# Shaping a minibinder against a Streptomyces ABC transporter domain protein

The target was an ABC transporter domain-containing protein from Streptomyces, possibly a single domain of the full protein. The site was a largely hydrophobic stretch of its β-strands and the loops beside them.

Target sequence: MFWDDTDLATADAESVWRHVGLVPQQHGHWPLAARENITLGQPRGHTDERVWDAAERVGMADVLRGLPDQLSTLLARSVWGGHELSGGQWQRLACARAMYREPAVLVLDEPTSEMDARGEHQIFRELRAMAPDRITVVVTHRLDNVRMADRVLVLDHGRIREEGSFDELVAADGSLLAELYELSQDR

Starting binder, 63 residues: HSYKEILKIRDYEFTFIIDGDELLIIVKDKDGFIQKLKLENIEFETAKEIIKLLIELIKKKLN

In silico complex, binder last:
């Protein structure tokens, strides 16, 4: 079974991303150049200015500048001649996609689970800065930056246990969020 | 139990699917960009409540 030879031989970037989209990648680890991992076939403008801006906002710009071919570096397994990123670097790159597209609705599932506290704070700060004109939904088990959310929904044993702002919930007697937050601070 | 609801507003299509104890939320924009969120181990009635809350927020923000 073969793809159309014309599509494969003469494909532009958008056509290539369409074909790559048929290969499943966990956490969006696409075997593409760094630039294309951020743009995913939808480049905005004719220069890399917005790509670098997105990379800077998520703390990936210095990493990418240090690569052999910078934005043109293939991010794939080293046995295929590519450069491999850490899990936390892949998470930052996934967040760069959001910064690059600036969608009115953004849904993130555990976007910082493999980052240190500094990286996570930087990501949440950028998400907060985008938030005034957007719907942003974040699912996370990390509580350090939950205060930045406008509303918090606490799930416990498959049910909504609490709902409100962070400050409202931690002030309530017997709050589960307050208990979990205290434990996460390891006091 | 299973449940499916679709909301189309502005240039977005939101698909909410409850299948067993899972809630799947799919957001598609006008350019074909798709975002997915899955919550596992959620009771059916809780999943419906979450969908209701999200739809209220979406309508407030995008209308």
């Amino acid at each position: 079974m073969f793809w159309d030879d014309t599509d494969l031989a003469t494909a532009d970037a958008e056509s290539v991303w369409r074909h790559v989209g048929l290969v499943p990648q966990q956490h969006g680890h696409w075997p593409l150049a760094a630039r294309e991992n951020i743009t995913l076939g939808q480049p905005r403008g004719h220069t890399d200015e917005r790509v670098w801006d997105a990379a800077e906002r998520v703390g990936m710009a210095d990493v990418l500048r240090g690569l052999p071919d910078q934005l043109s570096t293939l991010l794939a397994r080293s046995v295929w001649g590519g450069h491999e990123l850490s899990g936390g670097q892949w998470q930052r790159l996934a967040c760069a996609r959001a910064m690059y597209r600036e969608p009115a609705v953004l849904v993130l599932d555990e976007p910082t689970s493999e980052m240190d506290a500094r990286g996570e704070h930087q990501i949440f700060r950028e998400l907060r800065a985008m938030a005034p004109d957007r719907i942003t939904v974040v699912v996370t088990h990390r509580l350090d930056n939950v205060r930045m959310a406008d509303r918090v929904l606490v799930l416990d044993h498959g049910r909504i246990r609490e709902e409100g702002s962070f400050d409202e919930l931690v002030a309530a007697d017997g709050s589960l969020l307050a208990e979990l937050y205290e434990l996460s601070q390891d006091r | 139990h299973s449940y499916k609801e679709i909301l189309k507003i502005r240039d977005y299509e939101f698909t909410f699917i409850i299948d067993g104890d899972e809630l799947l939320i799919i957001v598609k924009d006008k350019d074909g960009f798709i975002q997915k969120l899955k919550l596992e181990n959620i009771e059916f009635e809780t999943a419906k409540e979450i969908i209701k809350l999200l739809i209220e927020l979406i309508k407030k923000k995008l209308n």

All structures and binding effects here came from prediction, so they are plausible estimates rather than measurements.

In the starting model, binder strand 4 met the target through Q35, which hydrogen-bonded to the backbone of target V105 and V107, and through the nonpolar L37 and L39. The binder's helix ran from target I160 to I135, while binder D29 and D31 formed salt bridges with target R101. Each mutant was built on the best design so far, called the template, and compared with it. All replacements were in the binder.

## The helix and the start of strand 4

The first mutant was F33R/I58Y. Of the two designs, the template was predicted to be by far the better binder. Binder F33 had packed against target R101, and binder I58 against target I135. The mutant could not be placed reliably on the target, so there were no new contacts to read. An arginine facing another arginine may have been repelled, or the tyrosine may have been too bulky.

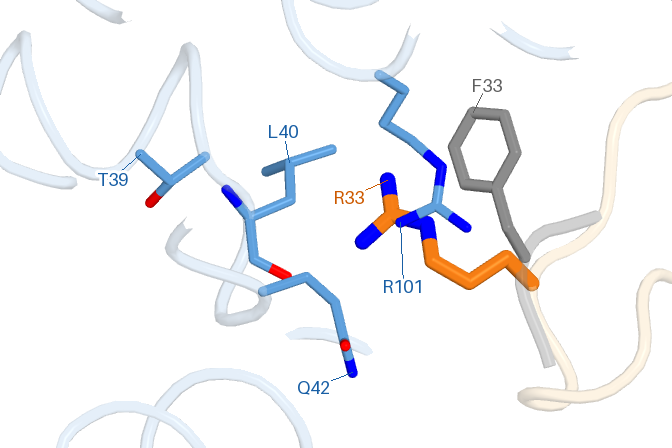
F33R near target R101 and Q42, with the mutant laid onto the earlier pose and the old side chain in gray, the new one in orange and target residues in blue. Here and below, any dashes link polar atoms that lie close in one sampled model; a bond that most other predictions lack is treated as absent in the text.

With F33D/I50L/K61H in place, the binder was expected to hold the target more loosely. The pose moved, and binder D33 hydrogen-bonded to target Q42 instead of resting on R101. Binder L50 only grazed target I160, where the isoleucine had packed, while binder H61 added target D133 to the lysine's contacts with R134 and I135. Binder Y12 reached target R18 and H19, but both salt bridges to target R101 disappeared, as did the contact of binder L37 with target D109.

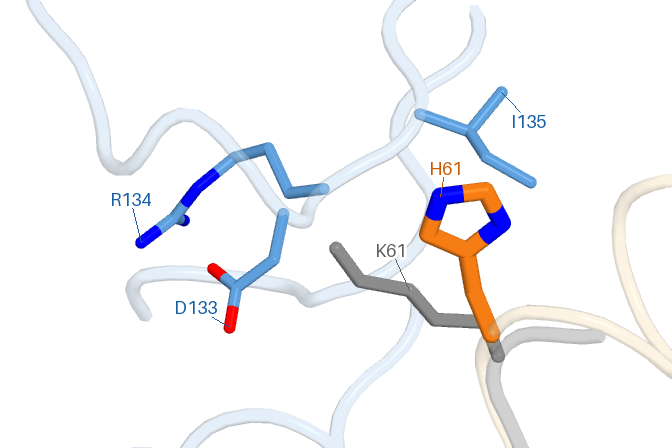
K61H beside target D133, R134 and I135, with the old binder laid onto the new pose.

Given T46S/L53F, predicted binding rose, and this mutant became the template. Binder T46 had hydrogen-bonded to the backbone of target G158; the smaller serine bonded to that of I160 instead, still touching R159 and I160. Binder L53 had hardly reached the target, whereas phenylalanine packed against target R151 and L153, plausibly filling space the leucine left open.

The pose shifted too, giving up the contacts with target R101 and letting binder Y12 hydrogen-bond to the backbone of target R18 and H19. Neither replacement could be credited alone.

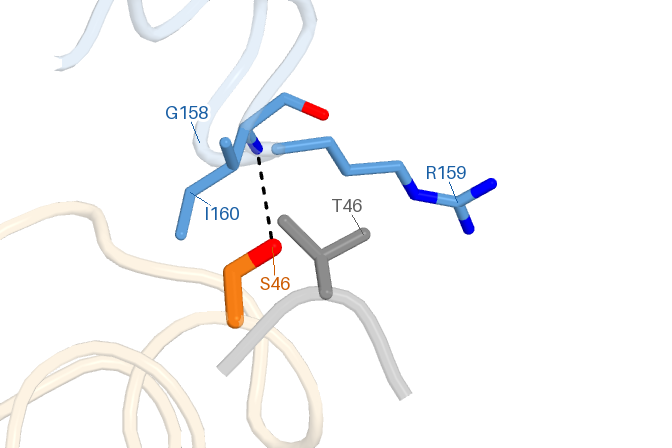
T46S beside target G158, R159 and I160.

Between the new template and R10G/S46T, the prediction strongly favored the template. Binder R10 had only brushed target W17, and glycine made no lasting contact. Threonine at 46 moved the hydrogen bond from target I160 back to G158, while binder I42 lost target L155 and binder E49 lost target I160. The extra methyl group may have disturbed this corner, although a more flexible loop at glycine 10 could also have contributed.

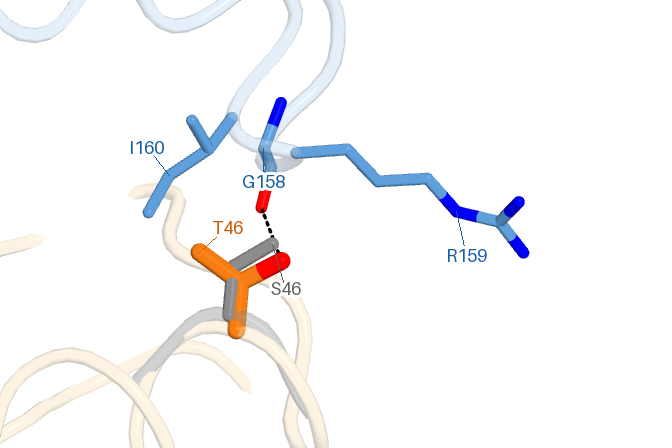
S46T beside target G158, R159 and I160.

## The binder's sheet and the helix alongside it

Once V27I was introduced, the binder was predicted to grip the target much more loosely. Both side chains packed against target V20 and L22, so the contacts did not explain the drop. Since this was a single replacement, a reasonable inference was that the position had little room for even one more carbon.

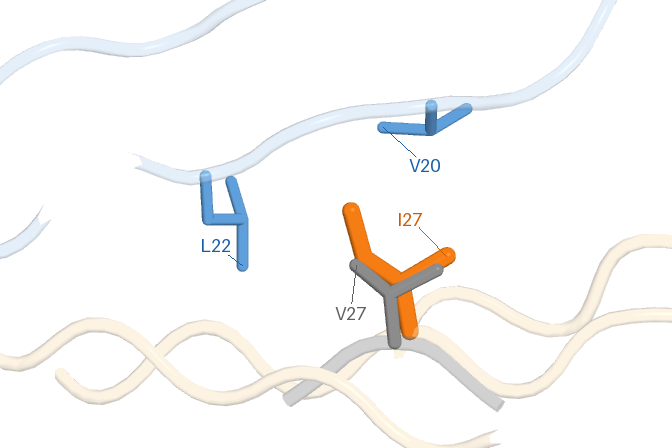
V27I against target V20 and L22.

With L37V/K38R, computed binding fell sharply. Binder L37 had reached target L22, P24 and V107, but the shorter valine kept only V107. Lysine and arginine at 38 both just skimmed target D109. The pose shifted, returning binder F33 to target R101 and costing binder Y12 its hold on target R18 and H19. Leucine's reach probably mattered, though it was not tested separately.

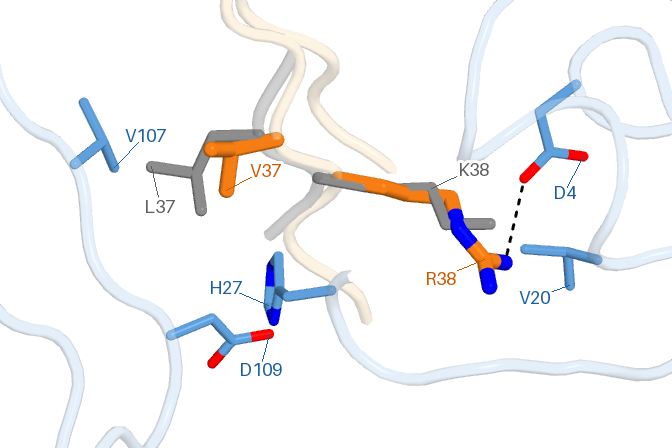
L37V and K38R near target V107 and D109, with the old binder laid onto the new pose.

Set against R10W/I58L, the template was the better predicted binder. Tryptophan at 10 found no stable partner, losing even the arginine's faint contact with target W17. Binder L58 packed against target V105 more fully than the isoleucine had, but binder K61 lost its hydrogen bond to the backbone of target D133. These small changes gave no clear reason for the result.

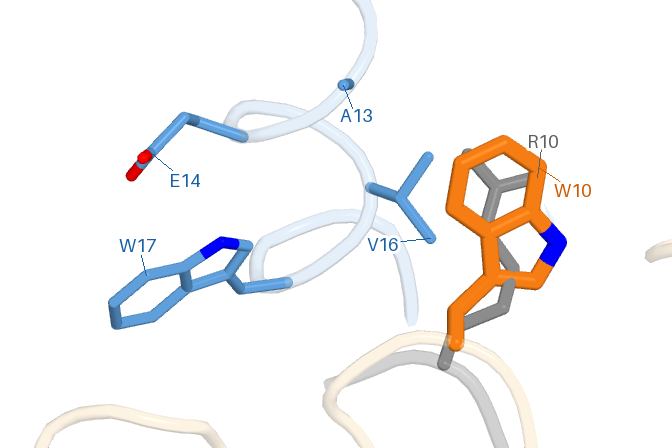
R10W near target W17, V16 and E14.

Carrying L37K/L54F, the binder was expected to bind far more weakly. Binder L37 had sat among target L22, P24 and V107, and binder L54 on target V137; the mutant had no trustworthy pose. Putting a charge among nonpolar side chains is usually costly, and a phenyl ring may have crowded the neighboring patch.

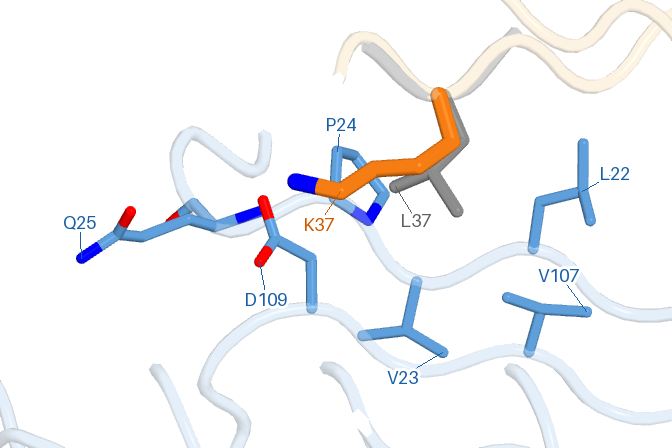
L37K near target L22, P24 and V107, with the mutant laid onto the earlier pose.

Modelled binding dropped with V27M/F53W. Binder M27 kept target V20 but lost L22, and binder W53 exchanged target R151 for V137 while keeping L153. Both replacements enlarged side chains that were already packed. As with isoleucine, the result was consistent with position 27 suiting the compact valine, although the tryptophan may have shared the blame.

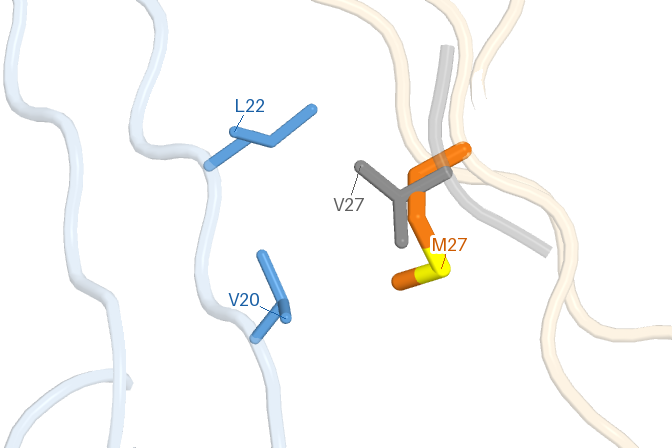
V27M beside target V20 and L22.

Of the template and L39E/E43Q/L62W, the template was computed to bind much better. Binder L39 had packed against target D109 and V139, binder E43 had bonded backbone to backbone with target G158 and touched R159, and binder L62 had rested on target V105. No dependable pose emerged for the mutant. Glutamate beside target D109 could have been repelled, but losing a negative charge near target R159 or adding bulk at the helix end might also have hurt.

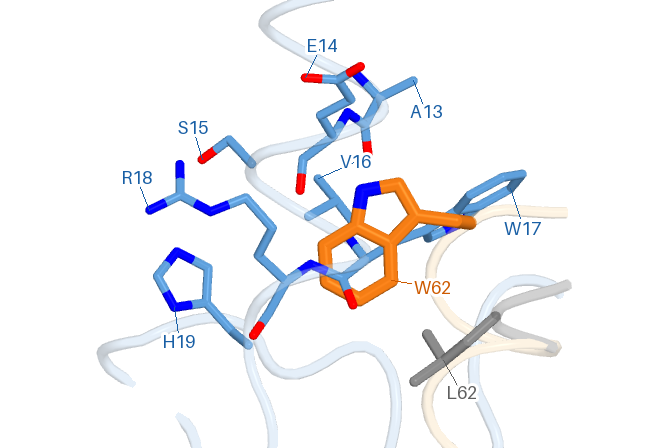
L62W near target W17, R18 and H19, with the mutant laid onto the earlier pose.

After L39I/F53I, the binder's predicted hold loosened. Each isoleucine kept just one partner: binder I39 retained target V139 but not D109, and binder I53 retained target L153 but not R151. The pose slid, taking binder Y12 from target R18 and H19 back to A104 and V105, where it had started. Nonpolar character alone seemed insufficient without the right shape.

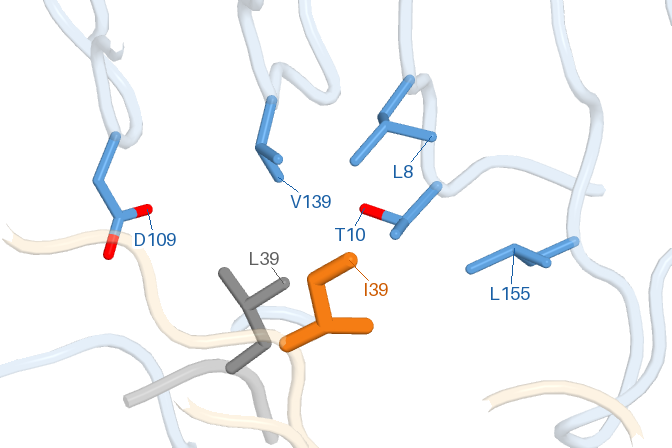
L39I near target D109 and V139.

Given F53T/L54M/L57F, expected binding fell a long way. Binder T53 left target R151 and L153 and was barely within reach of E163, while binder M54 left target V137 and only grazed V107. Binder F57 packed against target R151, whereas the leucine had covered I135. In the shifted pose, binder L62 also lost target V105, so much of the helix's hydrophobic contact was gone.

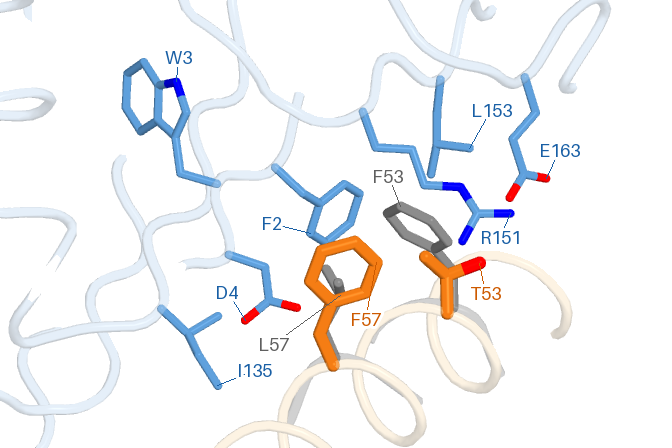
L57F and F53T near target I135, R151, L153 and E163.

## The helix tip and the loop before the helix

Between the template and D31E/E43D/K61A, the better predicted binder was the mutant, which became the new template. Position 31 had no persistent target contact before or after. Binder D43 kept the backbone hydrogen bond to target G158, packed against it and added a salt bridge with R159. Binder K61 had touched target A104, V105, D133, R134 and I135 and bonded to the D133 backbone, whereas alanine touched only I135. This mutant alone could not show which change helped.

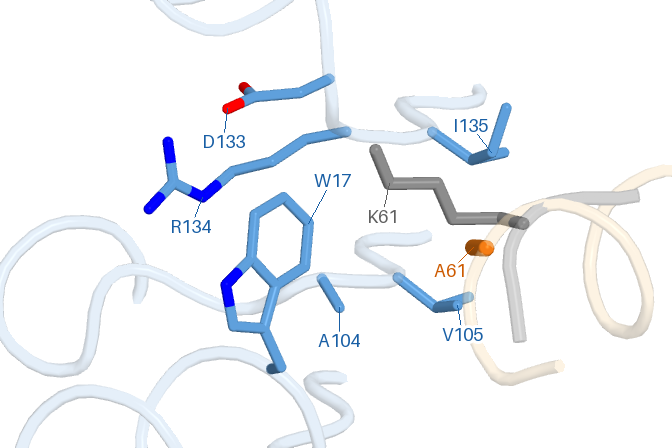
K61A near target A104, V105, D133, R134 and I135.

With the reversal A61K, the binder was predicted to bind much more loosely. Lysine regained target A104, R134 and the hydrogen bond to the D133 backbone, so the single replacement favored alanine despite its sparser contacts. Perhaps confining a long, charged side chain near target R134 cost more than those contacts returned. Alanine also suits a helix well.

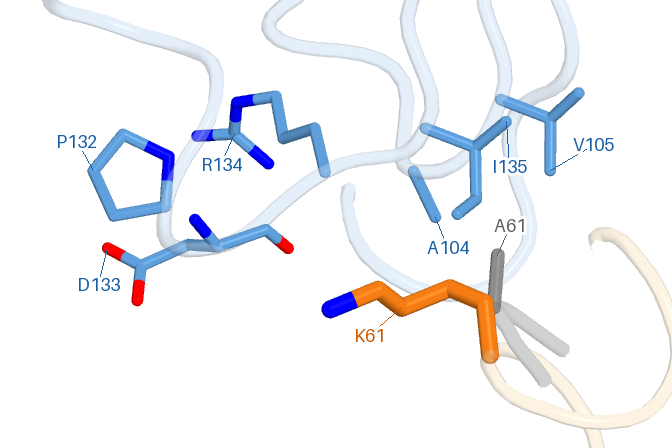
A61K beside target A104, D133, R134 and I135.

Predicted binding rose with D43E, and this mutant took over as the template. Glutamate kept the backbone hydrogen bond to target G158 and the packing against R159, but lost the salt bridge and the packing against G158. The contacts did not account for the gain. The result did suggest that the earlier triple mutant had improved in spite of its aspartate.

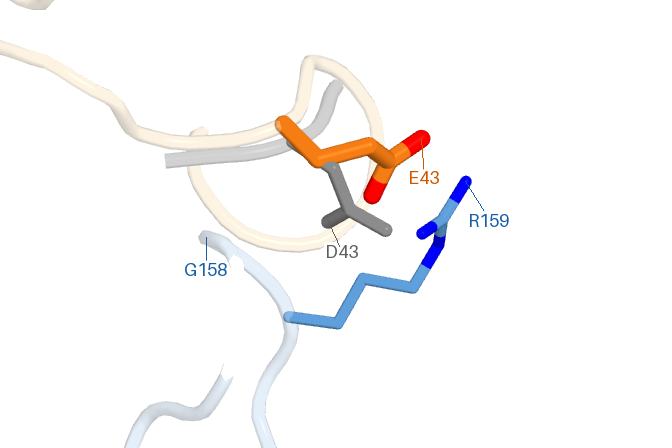
D43E beside target G158 and R159.

## Strands 2 and 3 and the loop after strand 4

Compared with Y12D/I25Y, the template was by far the better binder in the prediction. Binder Y12 had lain across target R18, H19 and V20 and hydrogen-bonded to the H19 backbone, while binder I25 had only brushed target L22. The mutant's position on the target was too uncertain to interpret. Aspartate probably could not replace the ring's broad surface, even near an arginine, and tyrosine at 25 may have crowded the sheet.

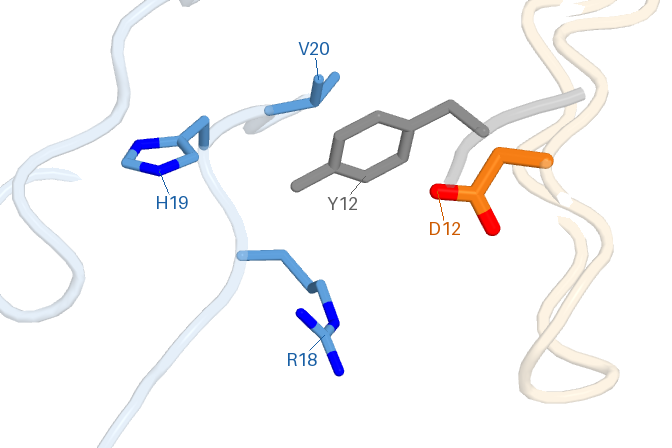
Y12D near target R18, H19 and V20, with the mutant laid onto the earlier pose.

Once I26A/K28R/I42V was introduced, the modelled grip weakened. Positions 26 and 28 made no consistent target contact in either design. Binder I42 had packed against target L155, but valine only skimmed L155 and G158, while binder E43 gained contact with target G158. The lost packing was a plausible cause, though alanine at 26 could also have weakened the binder's own strand.

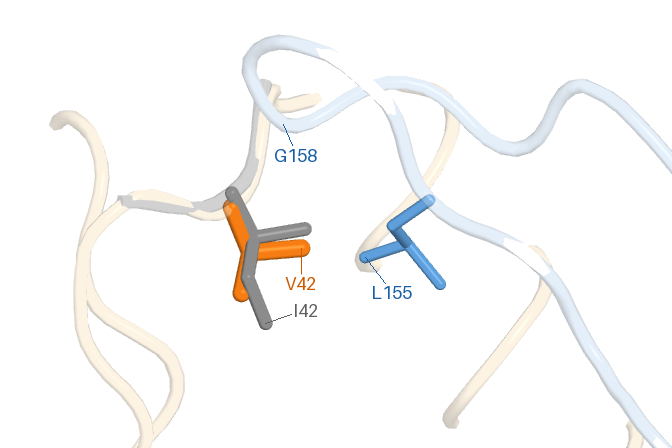
I42V near target L155 and G158.

## What this target wants from a binder

The best design was the template left by D43E. It differed from the start by D31E/T46S/L53F/K61A, had a confidently modelled interface and was predicted to bind far better.

Final binder: HSYKEILKIRDYEFTFIIDGDELLIIVKDKEGFIQKLKLENIEFESAKEIIKFLIELIKKALN

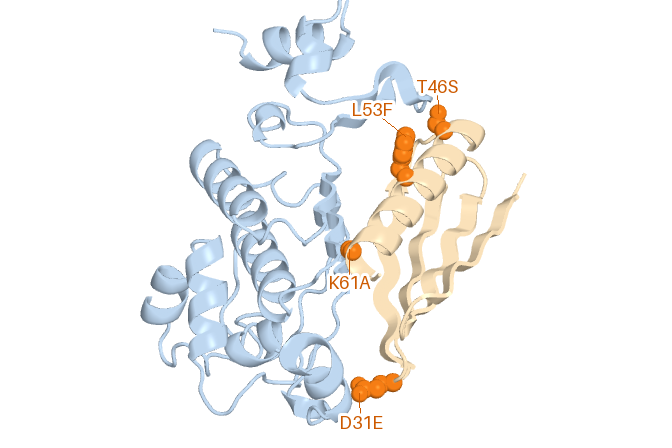
The final complex, with the target in pale blue, the binder in pale orange and the side chains that differ from the start as orange spheres.

On the binder's sheet, the predictions favored an aromatic Y12 across target R18, H19 and V20, a compact V27 against target V20 and L22, and leucines at 37 and 39 covering target L22, P24, V107, D109 and V139. Binder F14 on target V20 and binder Q35, now bonded to the backbone of target V20 and L22, completed this face but were never varied.

Along the loop and helix, they favored binder I42 on target L155, E43 at target G158 and R159, and a small S46 bonding to the target I160 backbone. Binder F53, L54, L57 and L62 supplied nonpolar cover for target L153, V137, I135 and V105 respectively, with a small A61 also against target I135.

Only V27 over isoleucine, A61 over lysine and E43 over aspartate rested on single replacements; the other preferences were inferred from combinations. The predictions argued against extra bulk at 27, lysine at 61, charges at 37 or 39, and shorter side chains at the hydrophobic anchors. At 43 and 61, an added salt bridge or hydrogen bond came with weaker predicted binding, so fit appeared to be a better guide than the number of contacts.